# Supplementary note: a helical minibinder against the HKU4 non-structural protein 3b DRBM domain

The target is the DRBM domain of non-structural protein 3b from bat coronavirus HKU4; this fold family is best known for binding double-stranded RNA. The binder is a 73-residue minibinder. All structures and all outcomes here are computed from modelled complexes of the two chains, not measured, so whether any design really binds is unknown.

Target sequence: DYVSLLNQFWQKQIKSYKETPSQYHYLYPPRFFYKPVLGNLQHPTKWCCTIKFYEYSAQATECTKASAKQDAARLICEQLQA

Starting design: SQEEFERTMDTLIEMLLAAGRAGNKELIDKVIDLAIEVVTRANNEVPLSGEQIRRFIQAHREAHALVEKAKQQ

Predicted complex (target, then binder):
């Protein structure tokens, strides 16, 4: 569950910050934004989820908000690993 | 509102420094928790000022250093 992994990463950063404050830190959580992508006779309506987390950003478009959120979260997690 | 967010963060900064002067790490942790809640509520509704966040982080560092100094006394 990539959304859970992303939240766990943020929680680890907050815990570290409380133990040893630094000049630069992740004080606020990942932000989630949704926009419908209207469908037509050839394509069902979909959802675009954009995640912003400090310098990282990703978006994904899927048939449900939940699946778009998960795929966007996977992309953010890949950026965090790089 | 932006003014309300800035006033709240200024108050939390003052509380951090006071807790640091008192050597009270537990209070510092509580103020950090409050600050996170404030930032989380404001995250998508009020433009977050990088300057205000930097001031808060610096205040936390100062408070942490004060607690460490008090432990040595």
């Amino acid at each position: 569950d990539y959304v859970s992994l992303l939240n766990q990463f943020w929680q680890k950063q907050i815990k570290s910050y409380k133990e040893t404050p630094s000049q630069y830190h992740y004080l606020y959580p990942p932000r989630f934004f949704y926009k419908p992508v209207l469908g037509n006779l050839q394509h069902p309506t979909k959802w675009c989820c954009t995640i912003k987390f400090y310098e990282y950003s990703a978006q994904a478009t899927e048939c449900t908000k939940a699946s778009a959120k998960q795929d966007a979260a996977r992309l953010i997690c890949e950026q965090l690993q790089a | 509102s932006q003014e309300e967010f800035e006033r709240t963060m200024d108050t939390l900064i003052e509380m951090l420094l006071a807790a640091g002067r008192a050597g009270n790490k537990e209070l510092i942790d509580k103020v950090i928790d409050l600050a996170i809640e404030v930032v989380t509520r404001a995250n998508n509704e009020v433009p977050l000022s990088g300057e205000q966040i930097r001031r808060f982080i610096q205040a936390h560092r100062e408070a942490h250093a004060l607690v460490e100094k008090a432990k040595q006394q």

The starting design places its second and third helices, and the loop between them, against the target. On helix 2, binder I32 lies on target Y17 and K18, D33 forms a salt bridge with K18, I36 fills in against W10 and I14, V39 meets Y28, and N43 rests on R31. In the loop, L48 also meets Y28. On helix 3, I53 and F56 cover L27, I57 covers Y17 and L27, H60 hydrogen-bonds to Y17 and touches P21, R61 lies along P21, S22 and Q23, and H64 reaches P21. The site is thus a mix of aromatic and greasy surface with charged K18 and R31 nearby.

Each design below changes the current baseline, which is the best-ranked design so far.

## 1. D33->P and H64->Y

On helix 2, D33->P removes the acid that pairs with target K18. On helix 3, H64->Y replaces a ring resting on P21 with a larger one. The design ranks lower than the baseline, which stays unchanged. The model is too uncertain to give new contacts for either residue. Losing the negative charge opposite K18 is a plausible contributor, but the two mutations are not separated.

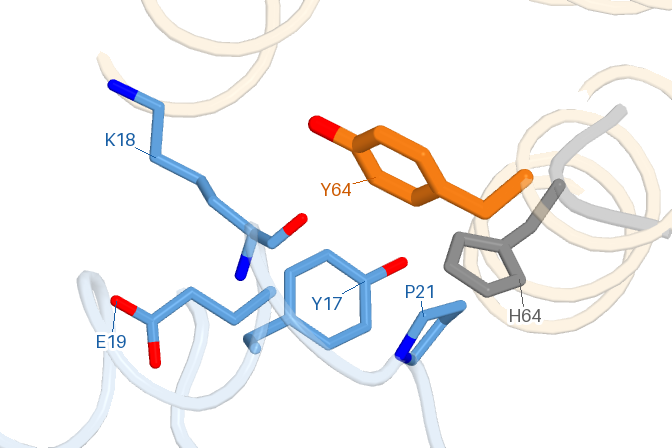
Close-up of H64->Y laid onto the earlier design's pose, with the old side chain gray, the new one orange and target residues Y17, K18, E19 and P21 blue. Throughout, dashed lines are the polar contacts of just the one model drawn; only those that persist from model to model count as bonds in the text.

## 2. D33->M and I57->M

D33->M again replaces the partner of K18, this time with a long, uncharged side chain. I57->M changes a helix 3 residue that sits on target Y17 and L27. Computed binding goes down, and the baseline is kept. No new contacts can be read with confidence. As with proline, methionine cannot pair with the lysine, which may explain part of the drop; the share due to M57 is unknown.

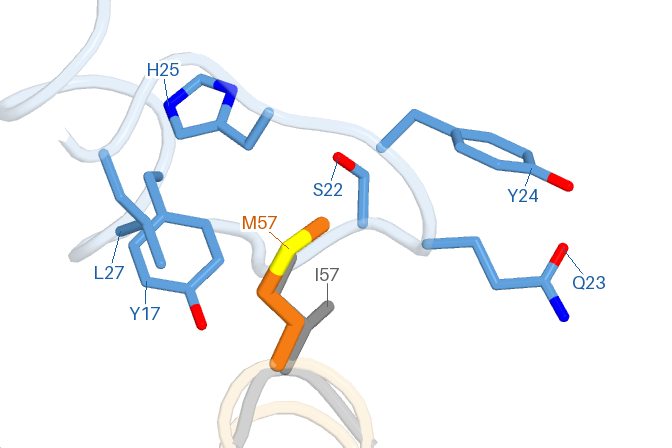
Close-up of I57->M laid onto the earlier design's pose, with target residues Y17, S22, Q23, Y24, H25 and L27.

## 3. N43->Q and F56->L

N43, near the end of helix 2, lies against target R31, and N43->Q lengthens it while keeping the amide. F56, on helix 3, covers L27, and F56->L trades its aromatic ring for a smaller greasy group. This design also ranks lower, so neither mutation is carried forward. The predicted pose is not firm enough to show what Q43 or L56 touches. Less coverage of L27 is one possible reason.

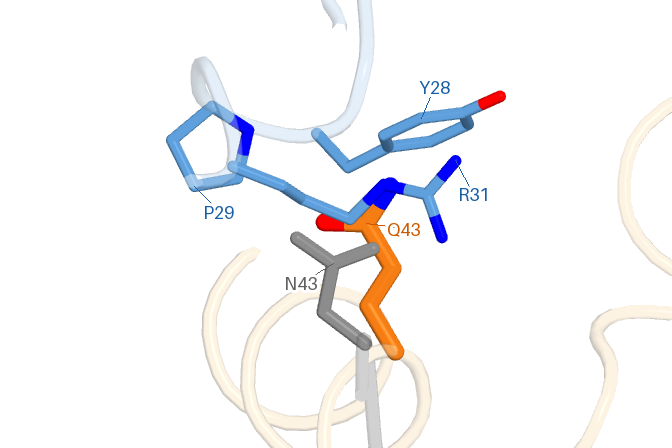
Close-up of N43->Q laid onto the earlier design's pose, with target residues Y28, P29 and R31.

## 4. V39->I and I57->A

V39->I adds a little greasy bulk to a helix 2 residue that meets target Y28. I57->A strips most of the side chain from the residue covering Y17 and L27. The design ranks higher and becomes the new baseline, carrying I39 and A57. I39 now only grazes L27 and P29, while A57 sits against Y24, where R54 joins it; I32 loses its contact with Y17. A small residue at 57 may let helix 3 sit closer to Y24, though the gain belongs to the pair.

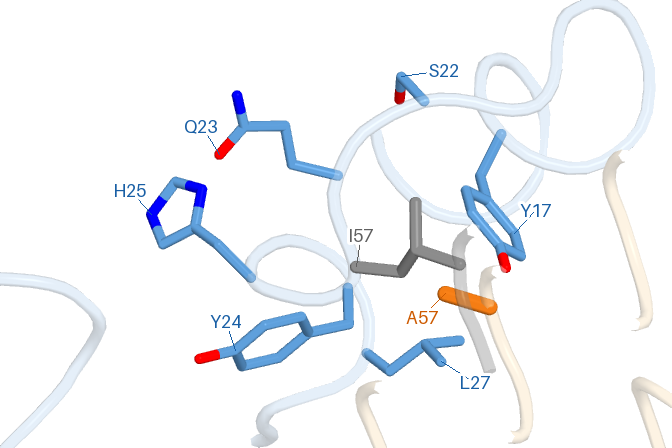
Close-up of I57->A, with target residues Y17, S22, Q23, Y24, H25 and L27.

## 5. P47->N

P47 sits in the loop between the binding helices and has no steady contact with the target. P47->N swaps a rigid residue for a flexible polar one. Computed binding goes down, and P47 stays. N47 touches nothing steadily either, yet I32 regains Y17 and the backbone of L48 hydrogen-bonds to Y28. These contacts do not explain the lower rank.

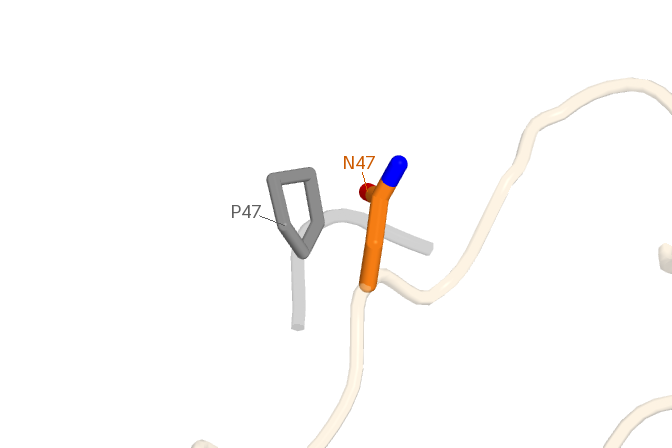
Close-up of P47->N; no target residue is close enough to be drawn.

## 6. D29->E and I53->A

D29, on helix 2, lies against target K18, and D29->E keeps its charge on a longer arm. I53, on helix 3, covers Y24, L27 and Y28, and I53->A removes most of that greasy surface. The design ranks far lower, and the baseline holds. No reliable contacts emerge for the new residues. Because the charge is retained at 29, the lost bulk at 53 is the likelier cause, but this is not isolated.

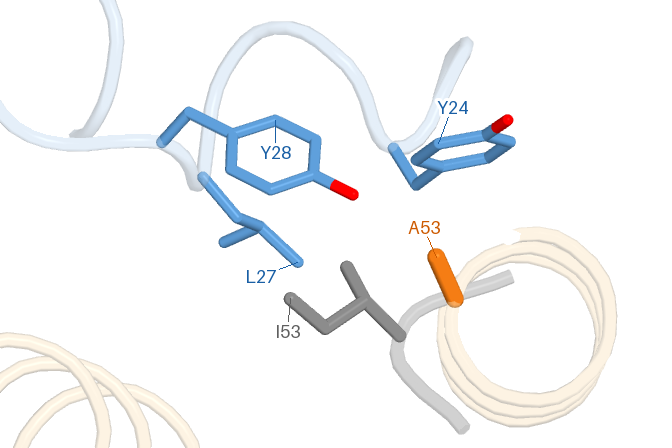
Close-up of I53->A laid onto the earlier design's pose, with target residues Y24, L27 and Y28.

## 7. I36->V

I36 faces target W10, I14 and L27 from helix 2. I36->V trims it slightly and leaves it greasy. The rank is essentially unchanged, so the baseline keeps I36. V36 still covers W10 and I14 but no longer reaches L27, while I32 picks up Y17. The site appears to tolerate either size of branched greasy side chain.

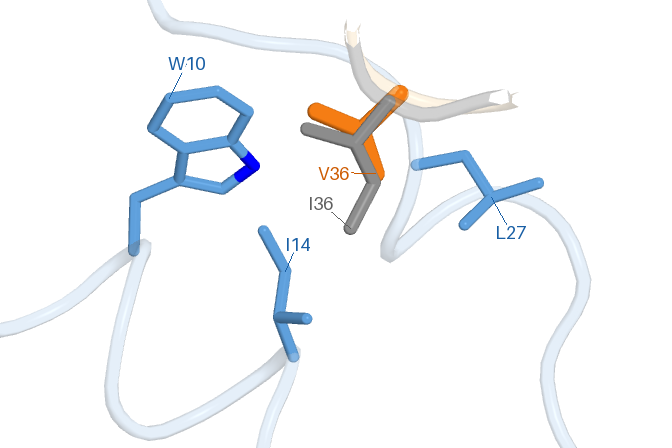
Close-up of I36->V, with target residues W10, I14 and L27.

## 8. T40->I

T40 is a small helix 2 residue that only grazes target W10 and P29. T40->I makes it bulkier and fully greasy. The design ranks lower and is not adopted. I40 does gain contact with N7, W10 and Q11, but the whole pose shifts: D33 now pairs with K15 instead of K18, and D29 and I32 also leave K18. The added bulk probably pushes the binder away from its earlier arrangement.

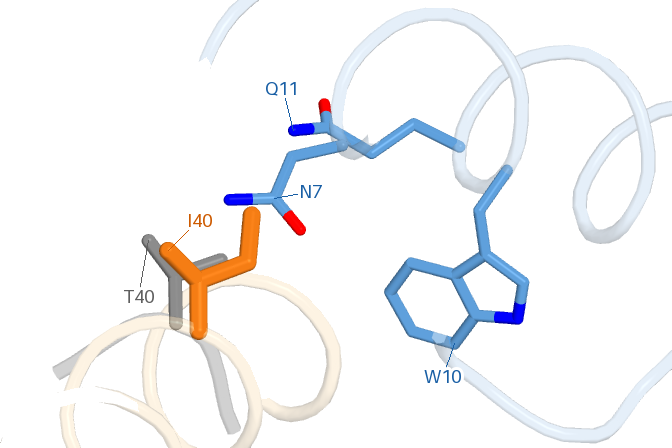
Close-up of T40->I with the old binder laid onto the new pose, and target residues N7, W10 and Q11.

## 9. H60->L

H60, on helix 3, hydrogen-bonds to target Y17 and packs against both Y17 and P21. H60->L keeps some bulk but gives up the polar ring. Computed binding falls, and H60 remains in the baseline. L60 still touches Y17, but the pose shifts, and N43, L48 and F56 lose R31, Y28 and L27 respectively. Leucine's side chain cannot make the hydrogen bond to Y17, a likely part of the loss.

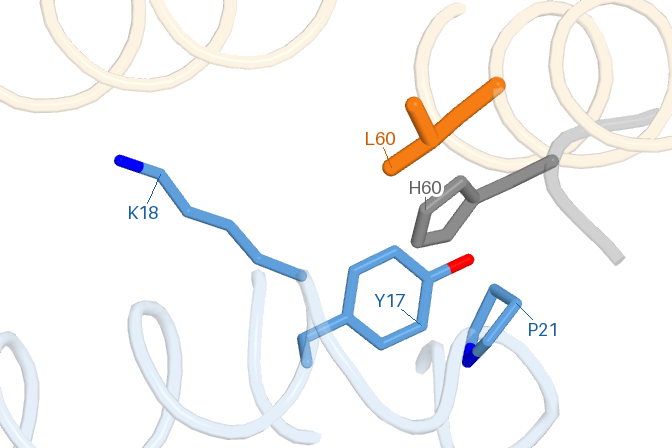
Close-up of H60->L, with target residues Y17, K18 and P21.

## 10. F56->I and R61->N

Both mutations are on helix 3. F56->I replaces the ring over target L27 with a smaller greasy group, and R61->N shortens the side chain lying on P21. The design ranks lower, leaving the baseline as it was. I56 barely reaches L27, and N61 only brushes P21 and S22. Elsewhere, D29 leaves K18 and N43 leaves R31. Both new side chains seem too short for full contact, although their effects cannot be separated.

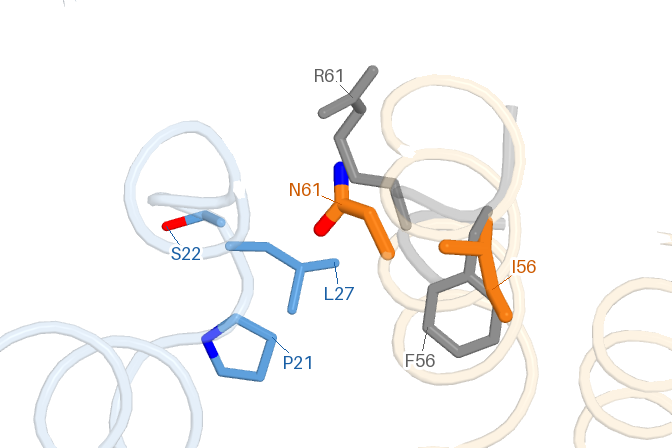
Close-up of R61->N and F56->I with the old binder laid onto the new pose, and target residues P21, S22 and L27.

## 11. D29->S and L48->A

D29->S removes the negative charge beside target K18. L48->A cuts back the loop residue resting on Y28. Again the design ranks lower, and both original residues stay. S29 scarcely meets K18, and A48 has no steady contact at all. Lost charge attraction and lost greasy contact are both reasonable explanations, in unknown proportion.

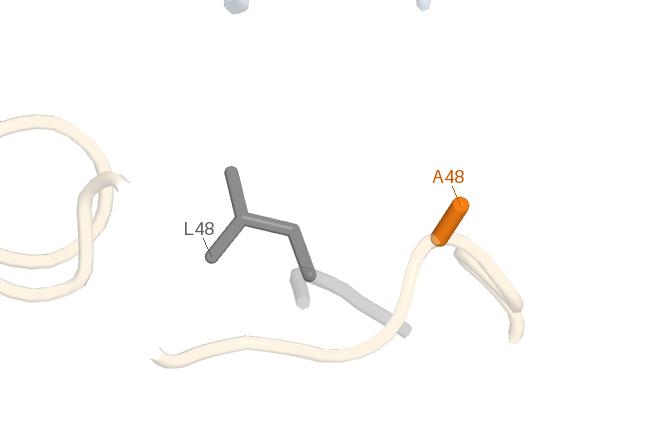
Close-up of L48->A with the old binder laid onto the new pose; no target residue is close enough to be drawn.

## 12. H60->D and H64->N

H60 still hydrogen-bonds to target Y17 and touches P21. H64 rests on P21 too, and in this baseline its side chain also hydrogen-bonds to the backbone of E19. H60->D brings in a small acid, and H64->N a small amide. Computed binding drops sharply, and the baseline is retained. The new contacts cannot be read with confidence. Losing two rings beside Y17 and P21 may be costly, but the pair hides which loss matters more.

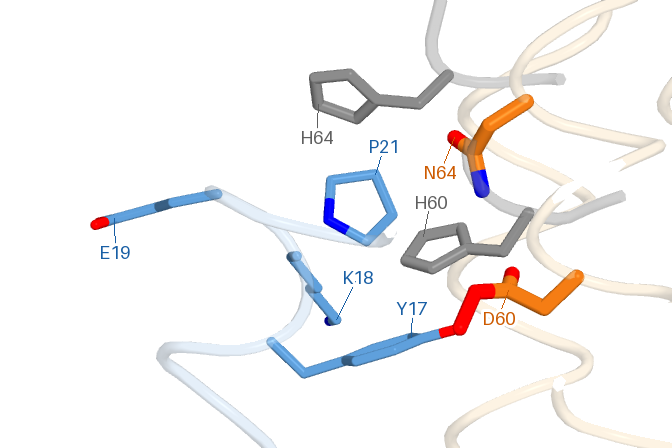
Close-up of H60->D and H64->N, with target residues Y17, K18, E19 and P21.

## 13. I53->L, R54->I and A57->E

These three mutations share one stretch of helix 3. I53 covers target Y24, L27 and Y28, while R54 and A57 both touch Y24. I53->L keeps a greasy side chain, R54->I removes a charge, and A57->E adds a long acid. The design ranks far lower, and none is kept. The pose is too uncertain to assign contacts. A charged side chain against the Y24 surface is a plausible problem, but this design alone cannot single it out.

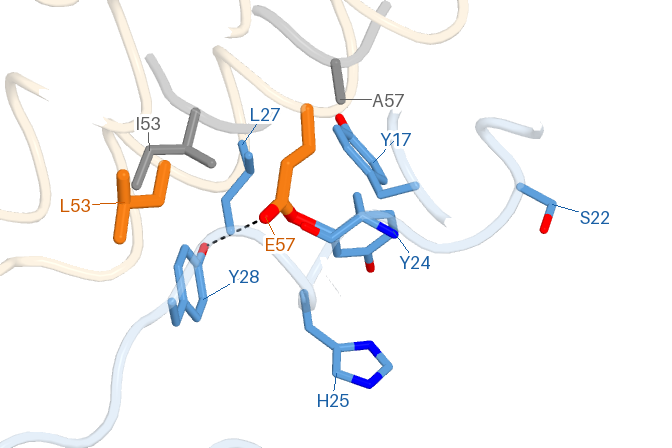
Close-up of A57->E and I53->L, with target residues Y17, S22, Y24, H25, L27 and Y28.

## 14. I32->Q and H64->V

I32, on helix 2, lies against target K18, and I32->Q makes it polar. H64->V takes away the ring that touches P21 and hydrogen-bonds to the backbone of E19. The result is a much lower rank, with the baseline unchanged. The model gives no dependable contacts for Q32 or V64. Valine's side chain cannot replace the hydrogen bond to E19, which may contribute; the effect of Q32 remains unresolved.

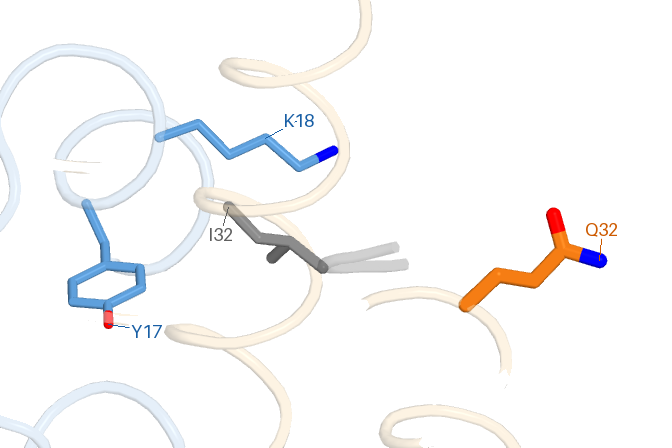
Close-up of I32->Q laid onto the earlier design's pose, with target residues Y17 and K18.

## 15. A57->E

Here A57->E stands alone, replacing the small helix 3 residue on target Y24 with a long acid. Computed binding again goes down by a large margin, and A57 stays. No confident contacts can be described for E57. This single change is enough for a large loss, so it probably accounts for much of the fall when it is combined with I53->L and R54->I. Size and charge both change, and either could be to blame.

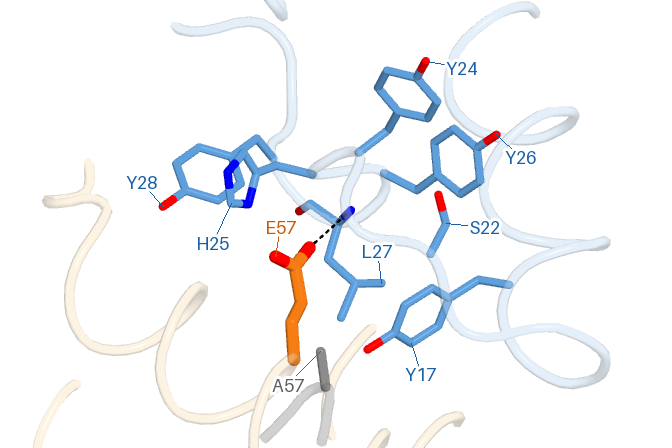
Close-up of A57->E, with target residues Y17, S22, Y24, H25, Y26, L27 and Y28.

## 16. K25->R and I53->T

K25, at the start of helix 2, only skims target K18 and E19, and K25->R preserves its positive charge. I53->T puts a smaller, partly polar side chain where I53 covers Y24, L27 and Y28. The design ranks lower, and the baseline does not change. New contacts remain unclear. Weaker greasy cover at 53 is the more likely reason, since the charge at 25 is conserved.

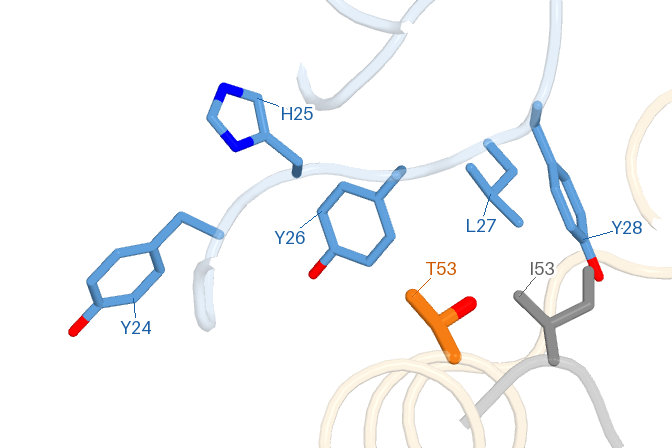
Close-up of I53->T, with target residues Y24, H25, Y26, L27 and Y28.

## 17. I36->V and R61->Q

I36->V returns, trimming the residue over target W10, I14 and L27. It is joined by R61->Q, which replaces a charged side chain on P21 with a neutral polar one. This design ranks higher, so V36 and Q61 enter the baseline. V36 keeps W10 and I14, and Q61 keeps P21. Since I36->V alone leaves the rank about level, R61->Q, or its combination with V36, probably brings the gain. The contacts themselves do not show why.

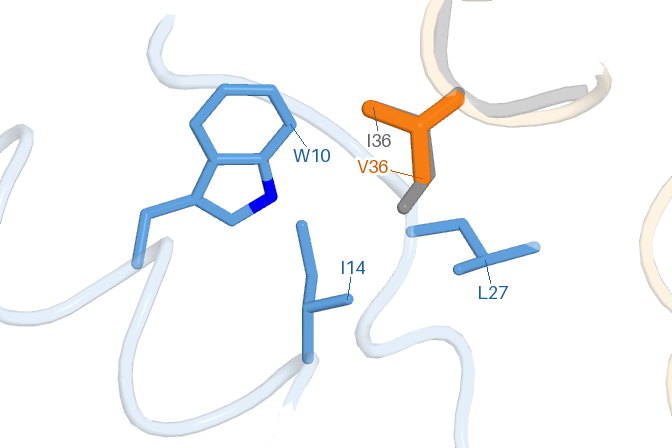
Close-up of I36->V, with target residues W10, I14 and L27.

## 18. V38->A, P47->N and I53->L

V38, on helix 2, and P47, in the loop, have no steady target contact; I53 sits on target Y28. V38->A reduces bulk, P47->N restores a mutation already seen alone, and I53->L reshapes a greasy side chain. Computed binding goes up, and all three are carried forward. L53 keeps Y28, I39 and L48 now meet P29, and the side chain of N44 hydrogen-bonds to the backbone of F32, while N43 leaves R31. The new loop contacts may help, but no single mutation can be credited.

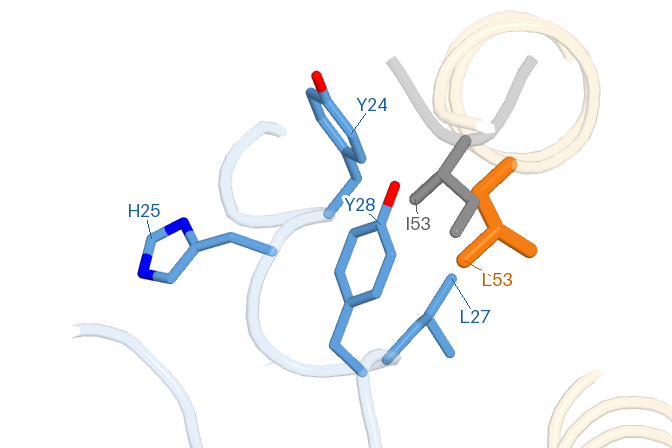
Close-up of I53->L, with target residues Y24, H25, L27 and Y28.

## 19. L48->P

L48, in the loop, lies on target Y28 and P29. L48->P exchanges a flexible greasy side chain for a compact, rigid one. The design ranks higher and replaces the baseline. P48 stays on P29, and its backbone hydrogen-bonds to R31. N43 now touches P29 and hydrogen-bonds through its side chain to the backbone of P30, and N47 packs against R31; N44 gives up its bond to F32. A stiffer loop may favor this set of contacts.

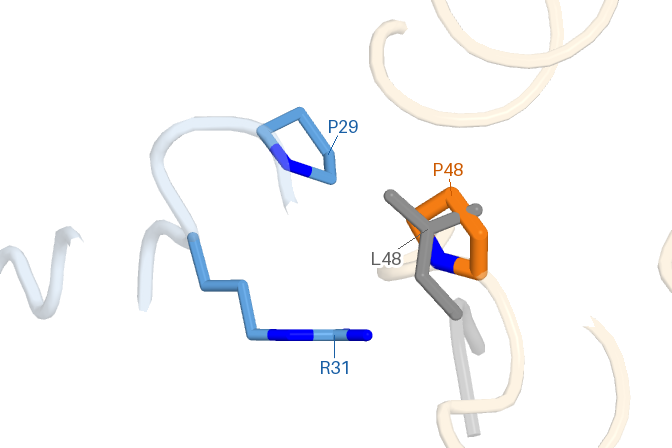
Close-up of L48->P with the old binder laid onto the new pose, and target residues P29 and R31.

## The final design

The last design is the best overall and ranks far higher than the starting one. It carries V36, A38, I39, N47, P48, L53, A57 and Q61.

Final design: SQEEFERTMDTLIEMLLAAGRAGNKELIDKVIDLAVEAITRANNEVNPSGEQLRRFAQAHQEAHALVEKAKQQ

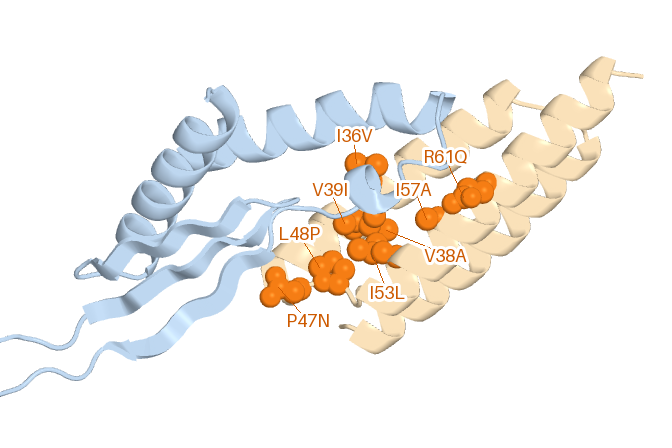
The whole final complex, with the target pale blue, the binder pale orange, and the side chains that differ from the starting design shown as orange spheres.

## What this target wants from a binder

The predictions favor a greasy core on helices 2 and 3. Position 36 should face target W10 and I14, where isoleucine and valine do about equally well. Position 53 should cover L27 and Y28 with a large greasy side chain: alanine and threonine appear only in lower-ranked designs, while leucine appears in one much lower alongside A57->E and in one that ranks higher. F56 over L27 is best left aromatic, since leucine and isoleucine both coincide with losses, though never alone.

Position 57, beside Y24, favors a small residue. Glutamate there is clearly unfavorable by itself; alanine's benefit is seen only together with V39->I. Position 40 should also avoid greasy bulk, because isoleucine shifts the pose.

Around K18, the predictions favor acids at 29 and 33, though every test of those positions includes another mutation. H60 suits Y17 and P21, and leucine alone is worse there. H64 also seems worth keeping, with the same doubt about paired changes. At 61, glutamine holds P21 in a higher-ranked design, whereas the shorter asparagine barely touches it in a lower-ranked one.

The loop works as a unit. P48 gives a gain by itself, and in the final model N43 and N47 hydrogen-bond through their side chains to the backbones of P30 and F32. Yet P47->N ranks lower when made alone in an earlier baseline, so its value seems to depend on its surroundings. Loop changes are best judged together with their neighbors.